The antibody covers a patch of its target, a VOC domain-containing protein, where a helix leads through a short loop into a group of strands. Glutamates and exposed backbone lie there beside hydrophobic side chains. All structures and outcomes here come from a model and remain unverified by experiment.

Target: MFYKSRVMLYAEDVLKISQFFIEQLGAETVETIELPQGDHSIVLRLSKEFELAIFPKAFVQRFSPEVLGPPPSIIFFTKEFEALYEKIETAGEMIENNGLLTFNFSDPEGNYFVIGKAGNL

Starting antibody: VH: EVQLVQSGAEVKKPGASVKVSCKASGYTFTWRFIHWVRQAPGQGLEWIGYIKTHNGKATYRRKFQGRVTMTADTSTSTVYMELSSLRSEDTAVYYCARHNGRGGYSGFAYWGQGTLVTVSS VL: DVQVTQSPSSLSASVGDRVTITCRSSQSVDKSSGNSGLSWYLHKPGKAPQLLIYEISNRASGVPDRFSGSGSGTDFTLTISSLQPEDFATYYCQQILSGPSTFGQGTKVEIK

Predicted starting complex, target first:
């Protein structure tokens, strides 16, 4: 069926958001896309089949404003749960719901994401 | 049951330091942050800062930056708050507090009994 | 830092009265994005504060249903529908960011 997923994130500061995911979540840059007027988009790989593509909001506002809106809610499931809890500086407190452990974190622009503990992966 | 038990009252002279302890029980100590709040006589509640018990990293309100140090001892499930260069206006009841377990926005459901610190010459 | 202002600073009321306390924050509370929250506390001298309402409108465990919270954006309200003798106390609102928080200056509810 599907081979790979890529989620689009729209940021005021593409480099700052990319650095955050690289440094805190161990993301790897797999592509840098040059855009008009010296802007760039950065594509990060977080796992074998999952990527984040970070685009400047100003570029998207000009060419595809209909896709701008609240960022998607994303849960990253991992076997590195405890290590990420120690590493991610914006990590909140742990929450347990129906046997699932999670914590949230925020990027430098105040967008929230969730880390989940892998149980059946 | 969740309990936060604080050390006893302290009397200090101006310029000294005080170290207040907060021993936690009834939950996984490293899963929750511990906050410190004080109330001076005739005044409202004042948030001082918090510590992430799992890694020892603390955040302090700017007013206290440089005079407050928070530490955590996971082997005894105890948090310490040290306030240095004491002044008479530091006379207050000091509380440790913890969120209700639904995450960092959920209010402080659990409080220590309070520790009176009196600074007088 | 976020500024949080309560109104009134004090009020006098009788048992059975409906009491309303307001809280205004300089920064909007956005419950759905999970980046801040608004709570209410009851505080009596010599006792630790007691959480009444968290996340704007949720009652904490064991809190009677005469206490309710409401509001959005920067304006929030605590309502006590029928004041009881044990409700004479000082009330605080609190805005919580992820980690840092700010308390309002307090509202003293006194017996008339």
């Amino acid at each position: 069926m599907f081979y790979k997923s890529r989620v689009m994130l729209y940021a005021e500061d593409v480099l700052k958001i990319s650095q955050f995911f690289i440094e805190q979540l161990g993301a790897e840059t797999v592509e840098t896309i040059e855009l008009p007027q010296g802007d760039h988009s950065i594509v990060l790989r977080l796992s074998k089949e999952f990527e984040l593509a970070i685009f400047p909001k100003a570029f998207v506002q000009r060419f595809s404003p209909e896709v701008l809106g609240p960022p998607p809610s994303i849960i990253f499931f991992t076997k590195e749960f405890e290590a990420l809890y120690e590493k991610i500086e914006t990590a909140g407190e742990m929450i347990e719901n129906n046997g699932l452990l999670t914590f949230n974190f925020s990027d430098p622009e105040g967008n929230y994401f969730v880390i989940g503990k892998a149980g059946n992966l | 049951e969740v309990q936060l038990v604080q050390s006893g009252a302290e009397v200090k002279k101006p310029g000294a330091s005080v170290k207040v302890s907060c021993k936690a029980s009834g939950y996984t100590f490293t899963w929750r942050f511990i906050h410190w709040v004080r109330q001076a006589p005739g005044q409202g509640l004042e948030w001082i800062g918090y510590i992430k018990t799992h890694n020892g990293k603390a955040t302090y309100r700017r007013k206290f930056q440089g005079r407050v140090t928070m530490t955590a001892d996971t082997s005894t499930s105890t948090v310490y708050m040290e306030l240095s260069s004491l002044r008479s206006e530091d006379t207050a009841v000091y509380y440790c507090a913890r969120h209700n377990g639904r995450g960092g926005y959920s209010g402080f459901a659990y409080w220590g009994q309070g520790t009176l610190v009196t600074v007088s010459s | 830092d976020v500024q949080v202002t309560q109104s009134p600073s004090s009020l006098s009321a009788s048992v059975g009265d409906r009491v309303t306390i307001t809280c205004r924050s300089s920064q909007s509370v956005d419950k759905s994005s999970g980046n801040s929250g608004l709570s209410w506390y009851l505080h009596k001298p010599g006792k630790a504060p007691q959480l009444l309402i968290y996340e704007i409108s949720n009652r904490a465990s064991g809190v009677p249903d005469r206490f309710s919270g409401s509001g959005s954006g920067t304006d929030f309200t605590l309502t006590i529908s029928s004041l009881q003798p044990e409700d004479f106390a000082t009330y605080y609102c609190q805005q919580i960011l992820s980690g840092p928080s700010t308390f309002g200056q307090g509202t003293k509810v006194e017996i008339k």

Numbering is sequential along each chain. Antibody residues are marked VH or VL, and unmarked ones belong to the target. Each variant is built on, and compared with, the incumbent, the best design so far.

## Variant 1: Proline in CDR-L1

VL G34->P replaces a glycine that only grazes N104. Predicted binding is stronger, and the mutation is kept. The proline rests against Y112, probably adding nonpolar contact while stiffening the loop.

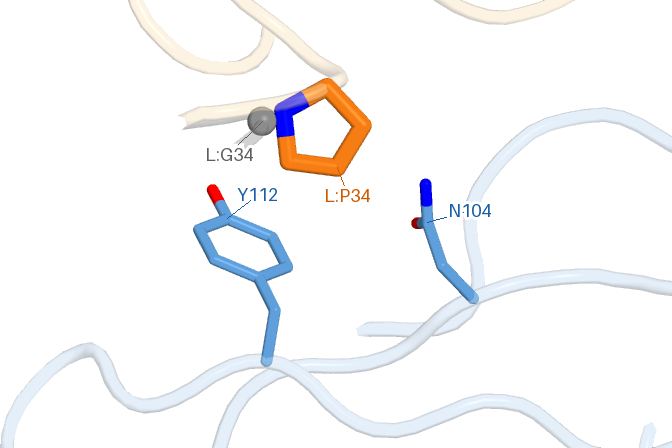
VL G34->P near N104 and Y112, with the old side chain gray, the new one orange and target residues blue. Each close-up shows one of several predicted models, with close polar atoms joined by dashes; some don't hold up in repeat predictions, and the text doesn't count them.

## Variant 2: A tryptophan and three glycines

VH W31->R changes a CDR-H1 residue lying against M94 and L101. In CDR-H3, VH G101->Q, G103->Y and G104->R replace glycines with little or no target contact. The set strengthens predicted binding and becomes the incumbent.

VH R31 keeps the tryptophan's partners, forms a salt bridge with E96, and hydrogen-bonds through its backbone to Y85 and M94. VH R104 lies across I95, F103 and N104 and hydrogen-bonds to T102 and the E93 backbone, while VH Q101 and VH Y103 merely brush I95. Nearby, VH R32 trades its M94 bond for an E93 salt bridge, and VH K57 loses one with E89. Arginine's long stem and charged tip plausibly suit this greasy, acidic surface, though no mutation is tested alone.

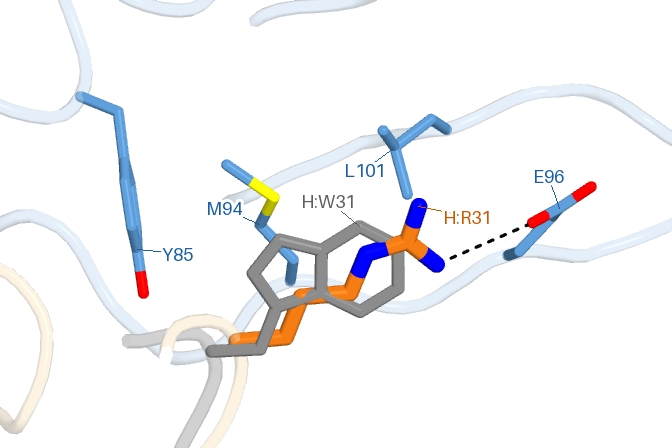
VH W31->R with Y85, M94, E96 and L101.

## Variant 3: Tyrosine at VH 33

VH F33->Y adds a hydroxyl to a CDR-H1 residue that sits against G92 and E93 and bonds to E93 through its backbone. Predicted binding is far weaker, so the incumbent stands. The model cannot place this variant reliably; perhaps the hydroxyl finds no room.

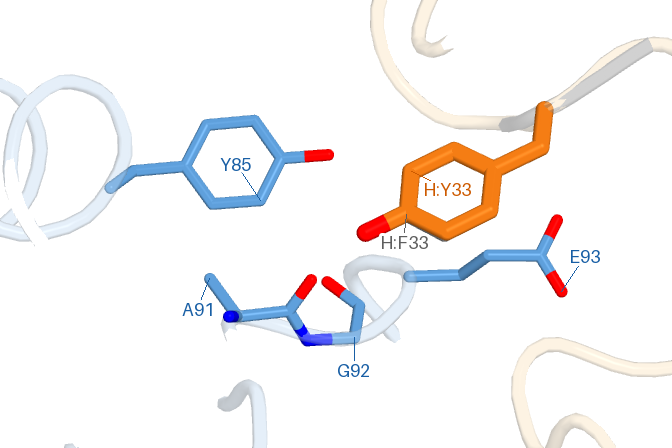
VH F33->Y, overlaid on the incumbent's pose, with Y85, A91, G92 and E93.

## Variant 4: Valine at VH 33

VH F33->V exchanges the same ring over G92 and E93 for a small branched group. This also weakens predicted binding greatly, leaving the pose uncertain. Together, the two substitutions suggest a site closely fitted to phenylalanine.

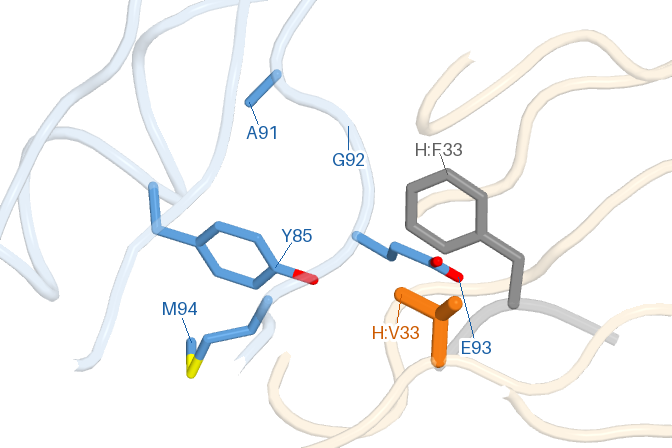
VH F33->V with Y85, A91, G92, E93 and M94.

## Variant 5: CDR-H1 and CDR-L3

VH R32->L replaces the arginine paired with E93. It comes with VL S98->D, at a serine hydrogen-bonded to Y112, and VL P100->R, at a position without lasting contact. Binding is predicted to be stronger, and all three carry forward.

VH L32 still leans on E93, and VL D98 keeps the Y112 bond. VH H99 now hydrogen-bonds to E93 and VH Q101 pairs backbones with E96, although VH H54 loses its Y85 bond. The gain may come from CDR-H3 settling against the target.

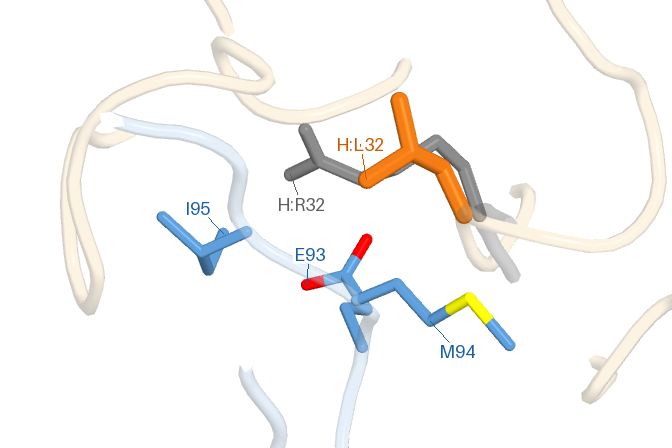
VH R32->L with E93, M94 and I95.

## Variant 6: Arginine in CDR-H2

VH H54->R alters a histidine resting on Y85 and E86 in the target's helix. Predicted binding weakens, and the histidine stays. The arginine contacts Y85 and bonds to its backbone but leaves E86, possibly a poor trade.

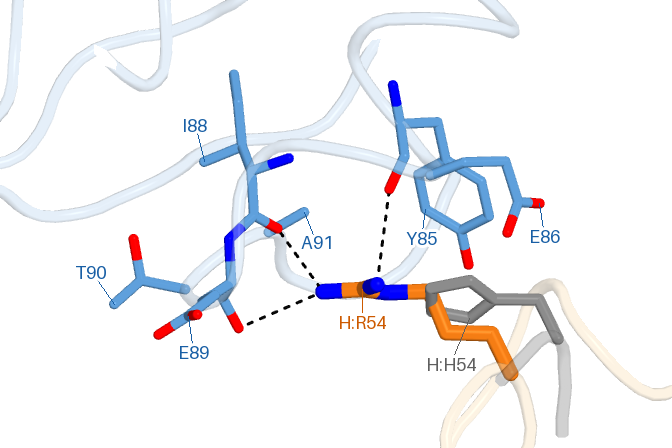
VH H54->R with Y85, E86 and I88 through A91.

## Variant 7: CDR-H2 and CDR-H3

VH H54->R returns at the helix, joined by VH H99->P, Q101->G and R104->G, which replace residues bonded to E93, E96 and T102 respectively. The result is far weaker predicted binding.

VH R54 bonds to the backbone of Y85, I88, E89 and A91, and VH Y103 reaches N97. However, VH K52 loses its A91 bond and the mutated CDR-H3 positions hardly meet the target, losses that probably outweigh the gains.

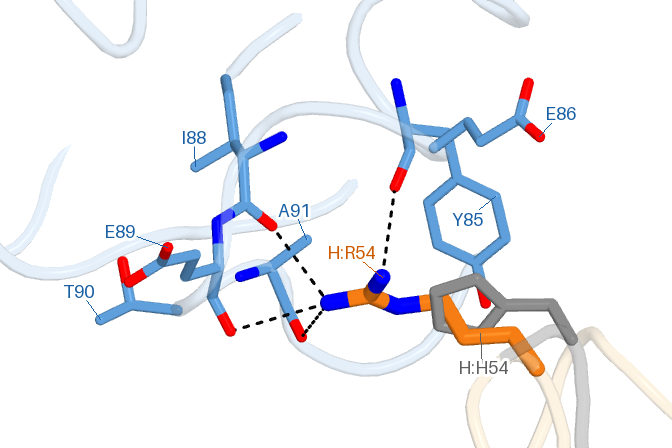
VH H54->R in this combination, with Y85, E86 and I88 through A91.

## Variant 8: Charged side chains in three loops

VH H54->R, over Y85 and E86, now accompanies VH R102->K, at a residue skimming I95 through N97, and VL I96->E, at one with no stable contact. Predicted binding is stronger, making this the incumbent.

VH R54 now lies along E82, Y85 and E86 and forms a salt bridge with E86, while VH T30 and VH R31 lose backbone bonds to Y85. The arginine may help only when it pairs with the helix this way. Its companions gain no contacts, so their role is unexplained.

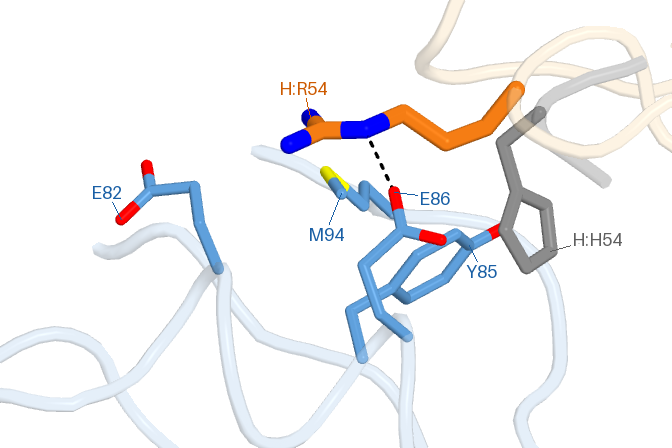
VH H54->R with E82, Y85, E86 and M94.

## Variant 9: Lysines and tryptophans

VH T30->K and L32->W change residues grazing Y85 and resting on E93, respectively. VH R54->W and R104->K replace the arginines on the helix and strands. Predicted binding falls sharply, and no dependable pose emerges. Added bulk or lost arginine contacts could be responsible.

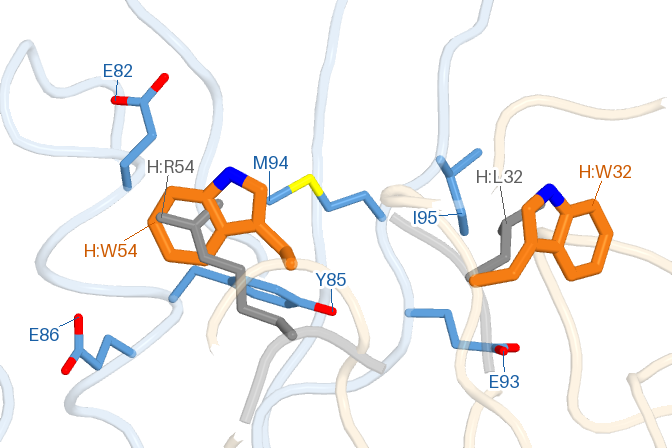
VH R54->W and L32->W with E82, Y85, E86 and E93 through I95.

## Variant 10: Methionines and a phenylalanine

VH L32->M, N100->F and R104->M alter, in turn, a contact with E93, a faint touch on I95, and the arginine spanning I95 and T102 through N104. The variant is predicted to bind more weakly.

VH M32 retains E93, VH F100 finds no steady partner, and VH M104 keeps only N104. Methionine cannot reproduce arginine's hydrogen bonds to T102, a likely cost, and VH R54 also loses its salt bridge.

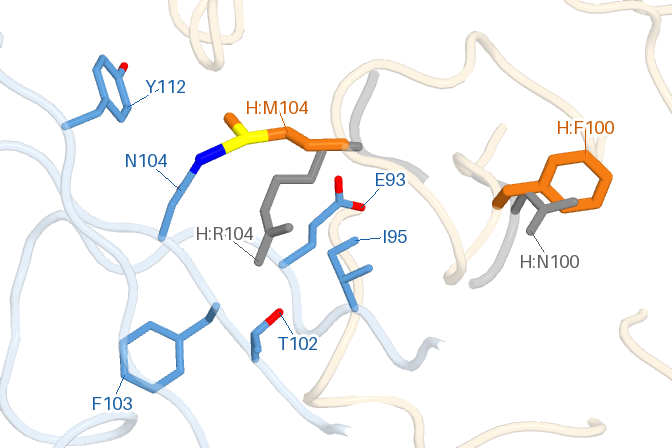
VH R104->M and N100->F with E93, I95, T102 through N104, and Y112.

## Variant 11: Arginines and a proline

VH L32->R and K102->R restore arginines at positions against E93 and loosely near I95, while VH R104->P replaces the residue bonded to T102. Modelled binding comes out weaker.

VH R32 regains the E93 salt bridge, but VH P104 contacts only I95 and VH Q101 loses its E96 bond. The recovered charge pair apparently cannot offset reduced contact with the strands.

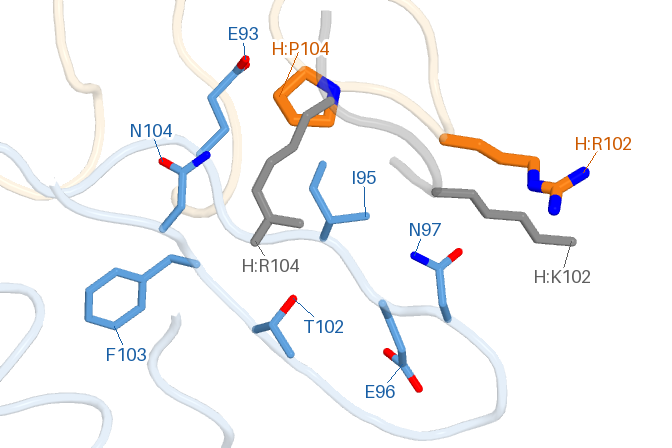
VH R104->P and K102->R with E93, I95 through N97, and T102 through N104.

## Variant 12: Across the VH loops

VH T30->V, K52->L and Q101->Y replace a threonine brushing Y85, a lysine bonded to the E89 and A91 backbone, and the glutamine paired with E96. Predicted binding is much weaker, with no trustworthy placement. Leucine's side chain cannot donate hydrogen bonds, which is one possible cause.

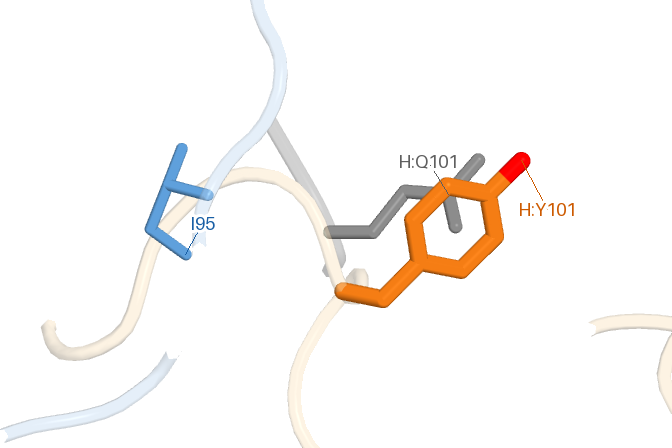
VH Q101->Y, overlaid on the incumbent's pose, with I95.

## Variant 13: VH 31, 52 and 99

VH R31->L, K52->Y and H99->N change the partners of E96, the target loop's backbone and E93, respectively. A large drop in predicted binding follows. The pose is unresolved, but disturbing several polar anchors together is a plausible reason.

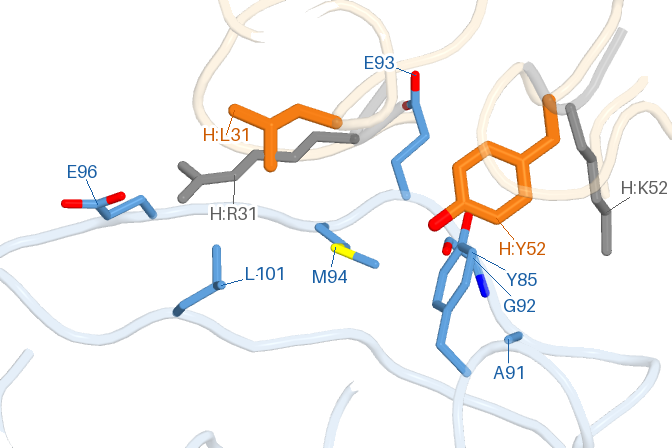
VH R31->L and K52->Y, overlaid on the incumbent's pose, with Y85, A91 through M94, E96 and L101.

## Variant 14: Serine in CDR-L1

VL D30->S removes a charge that has no regular target partner. Predicted binding is essentially unchanged, and the incumbent remains. The serine makes no lasting contact either, which probably explains the tolerance.

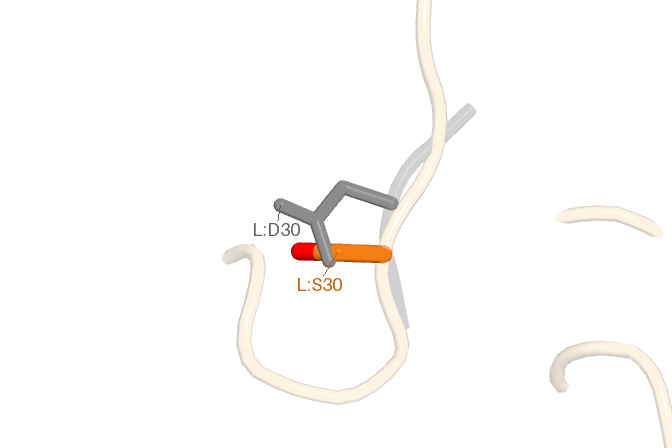
VL D30->S, with no target residue near enough to draw.

## Variant 15: Tyrosine at VH 32

VH L32->Y puts a ring where leucine meets E93. Predicted binding becomes far weaker. The tyrosine only skims E93 and M94, VH Q101 loses its E96 bond, and VH R104 loses a T102 bond and its F103 contact. The rigid ring may displace CDR-H3.

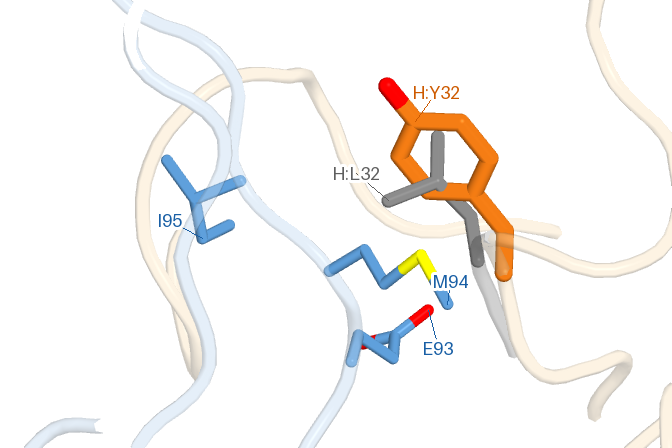
VH L32->Y with E93, M94 and I95.

## Variant 16: Serines and prolines

VH R31->S, F33->P and R104->P replace residues engaging E96, E93 and T102, among others, and VL N35->S changes one lying against Y112. Binding is predicted to be far weaker. The model settles on no clear arrangement, probably because so many contacting side chains go at once.

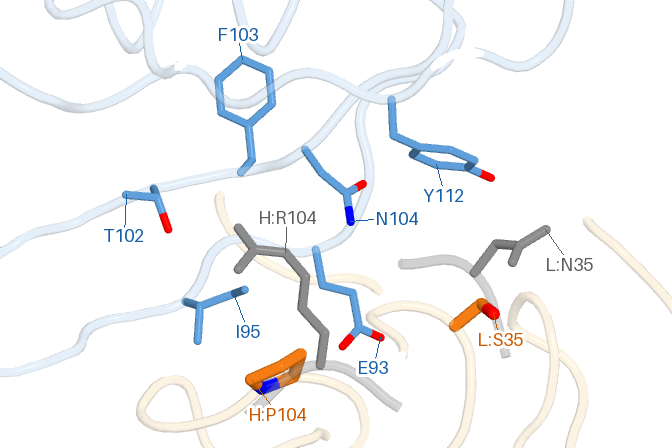
VH R104->P and VL N35->S with E93, I95, T102 through N104, and Y112.

## What the predictions favor

The best design is variant 8, which also carries the mutations of variants 1, 2 and 5. Its predicted binding is far stronger than the starting antibody's, with moderate confidence in the modelled interface.

Final antibody: VH: EVQLVQSGAEVKKPGASVKVSCKASGYTFTRLFIHWVRQAPGQGLEWIGYIKTRNGKATYRRKFQGRVTMTADTSTSTVYMELSSLRSEDTAVYYCARHNQKYRYSGFAYWGQGTLVTVSS VL: DVQVTQSPSSLSASVGDRVTITCRSSQSVDKSSPNSGLSWYLHKPGKAPQLLIYEISNRASGVPDRFSGSGSGTDFTLTISSLQPEDFATYYCQQELDGRSTFGQGTKVEIK

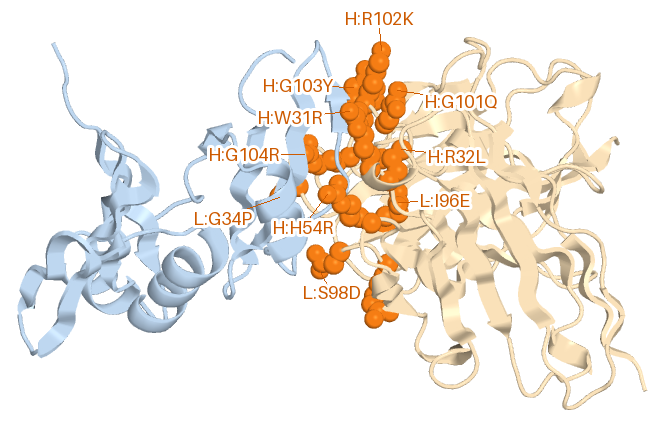
The final complex, with the target pale blue, the antibody pale orange and side chains that differ from the start as orange spheres.

The predictions favor long, positively charged hydrogen-bond donors: VH R31 at M94 and E96, VH K52 at the loop backbone, VH R104 across the strands, and VH R54 at E86, the last only alongside its companion mutations. Most of this evidence comes from combined changes.

Around G92 and E93, they favor phenylalanine at VH 33, a moderate nonpolar residue such as leucine at VH 32, and hydrogen bonding from VH H99, with the VH Q101 backbone meeting E96. VL P34, VL N35 and VL D98 supply compact packing and a hydrogen bond at Y112.

They disfavor tyrosine or valine at VH 33, large rings at VH 32, and combinations that replace VH R31, VH K52 or VH R104. Even on this acidic patch, positive charge appears useful only where it fits with the neighboring contacts.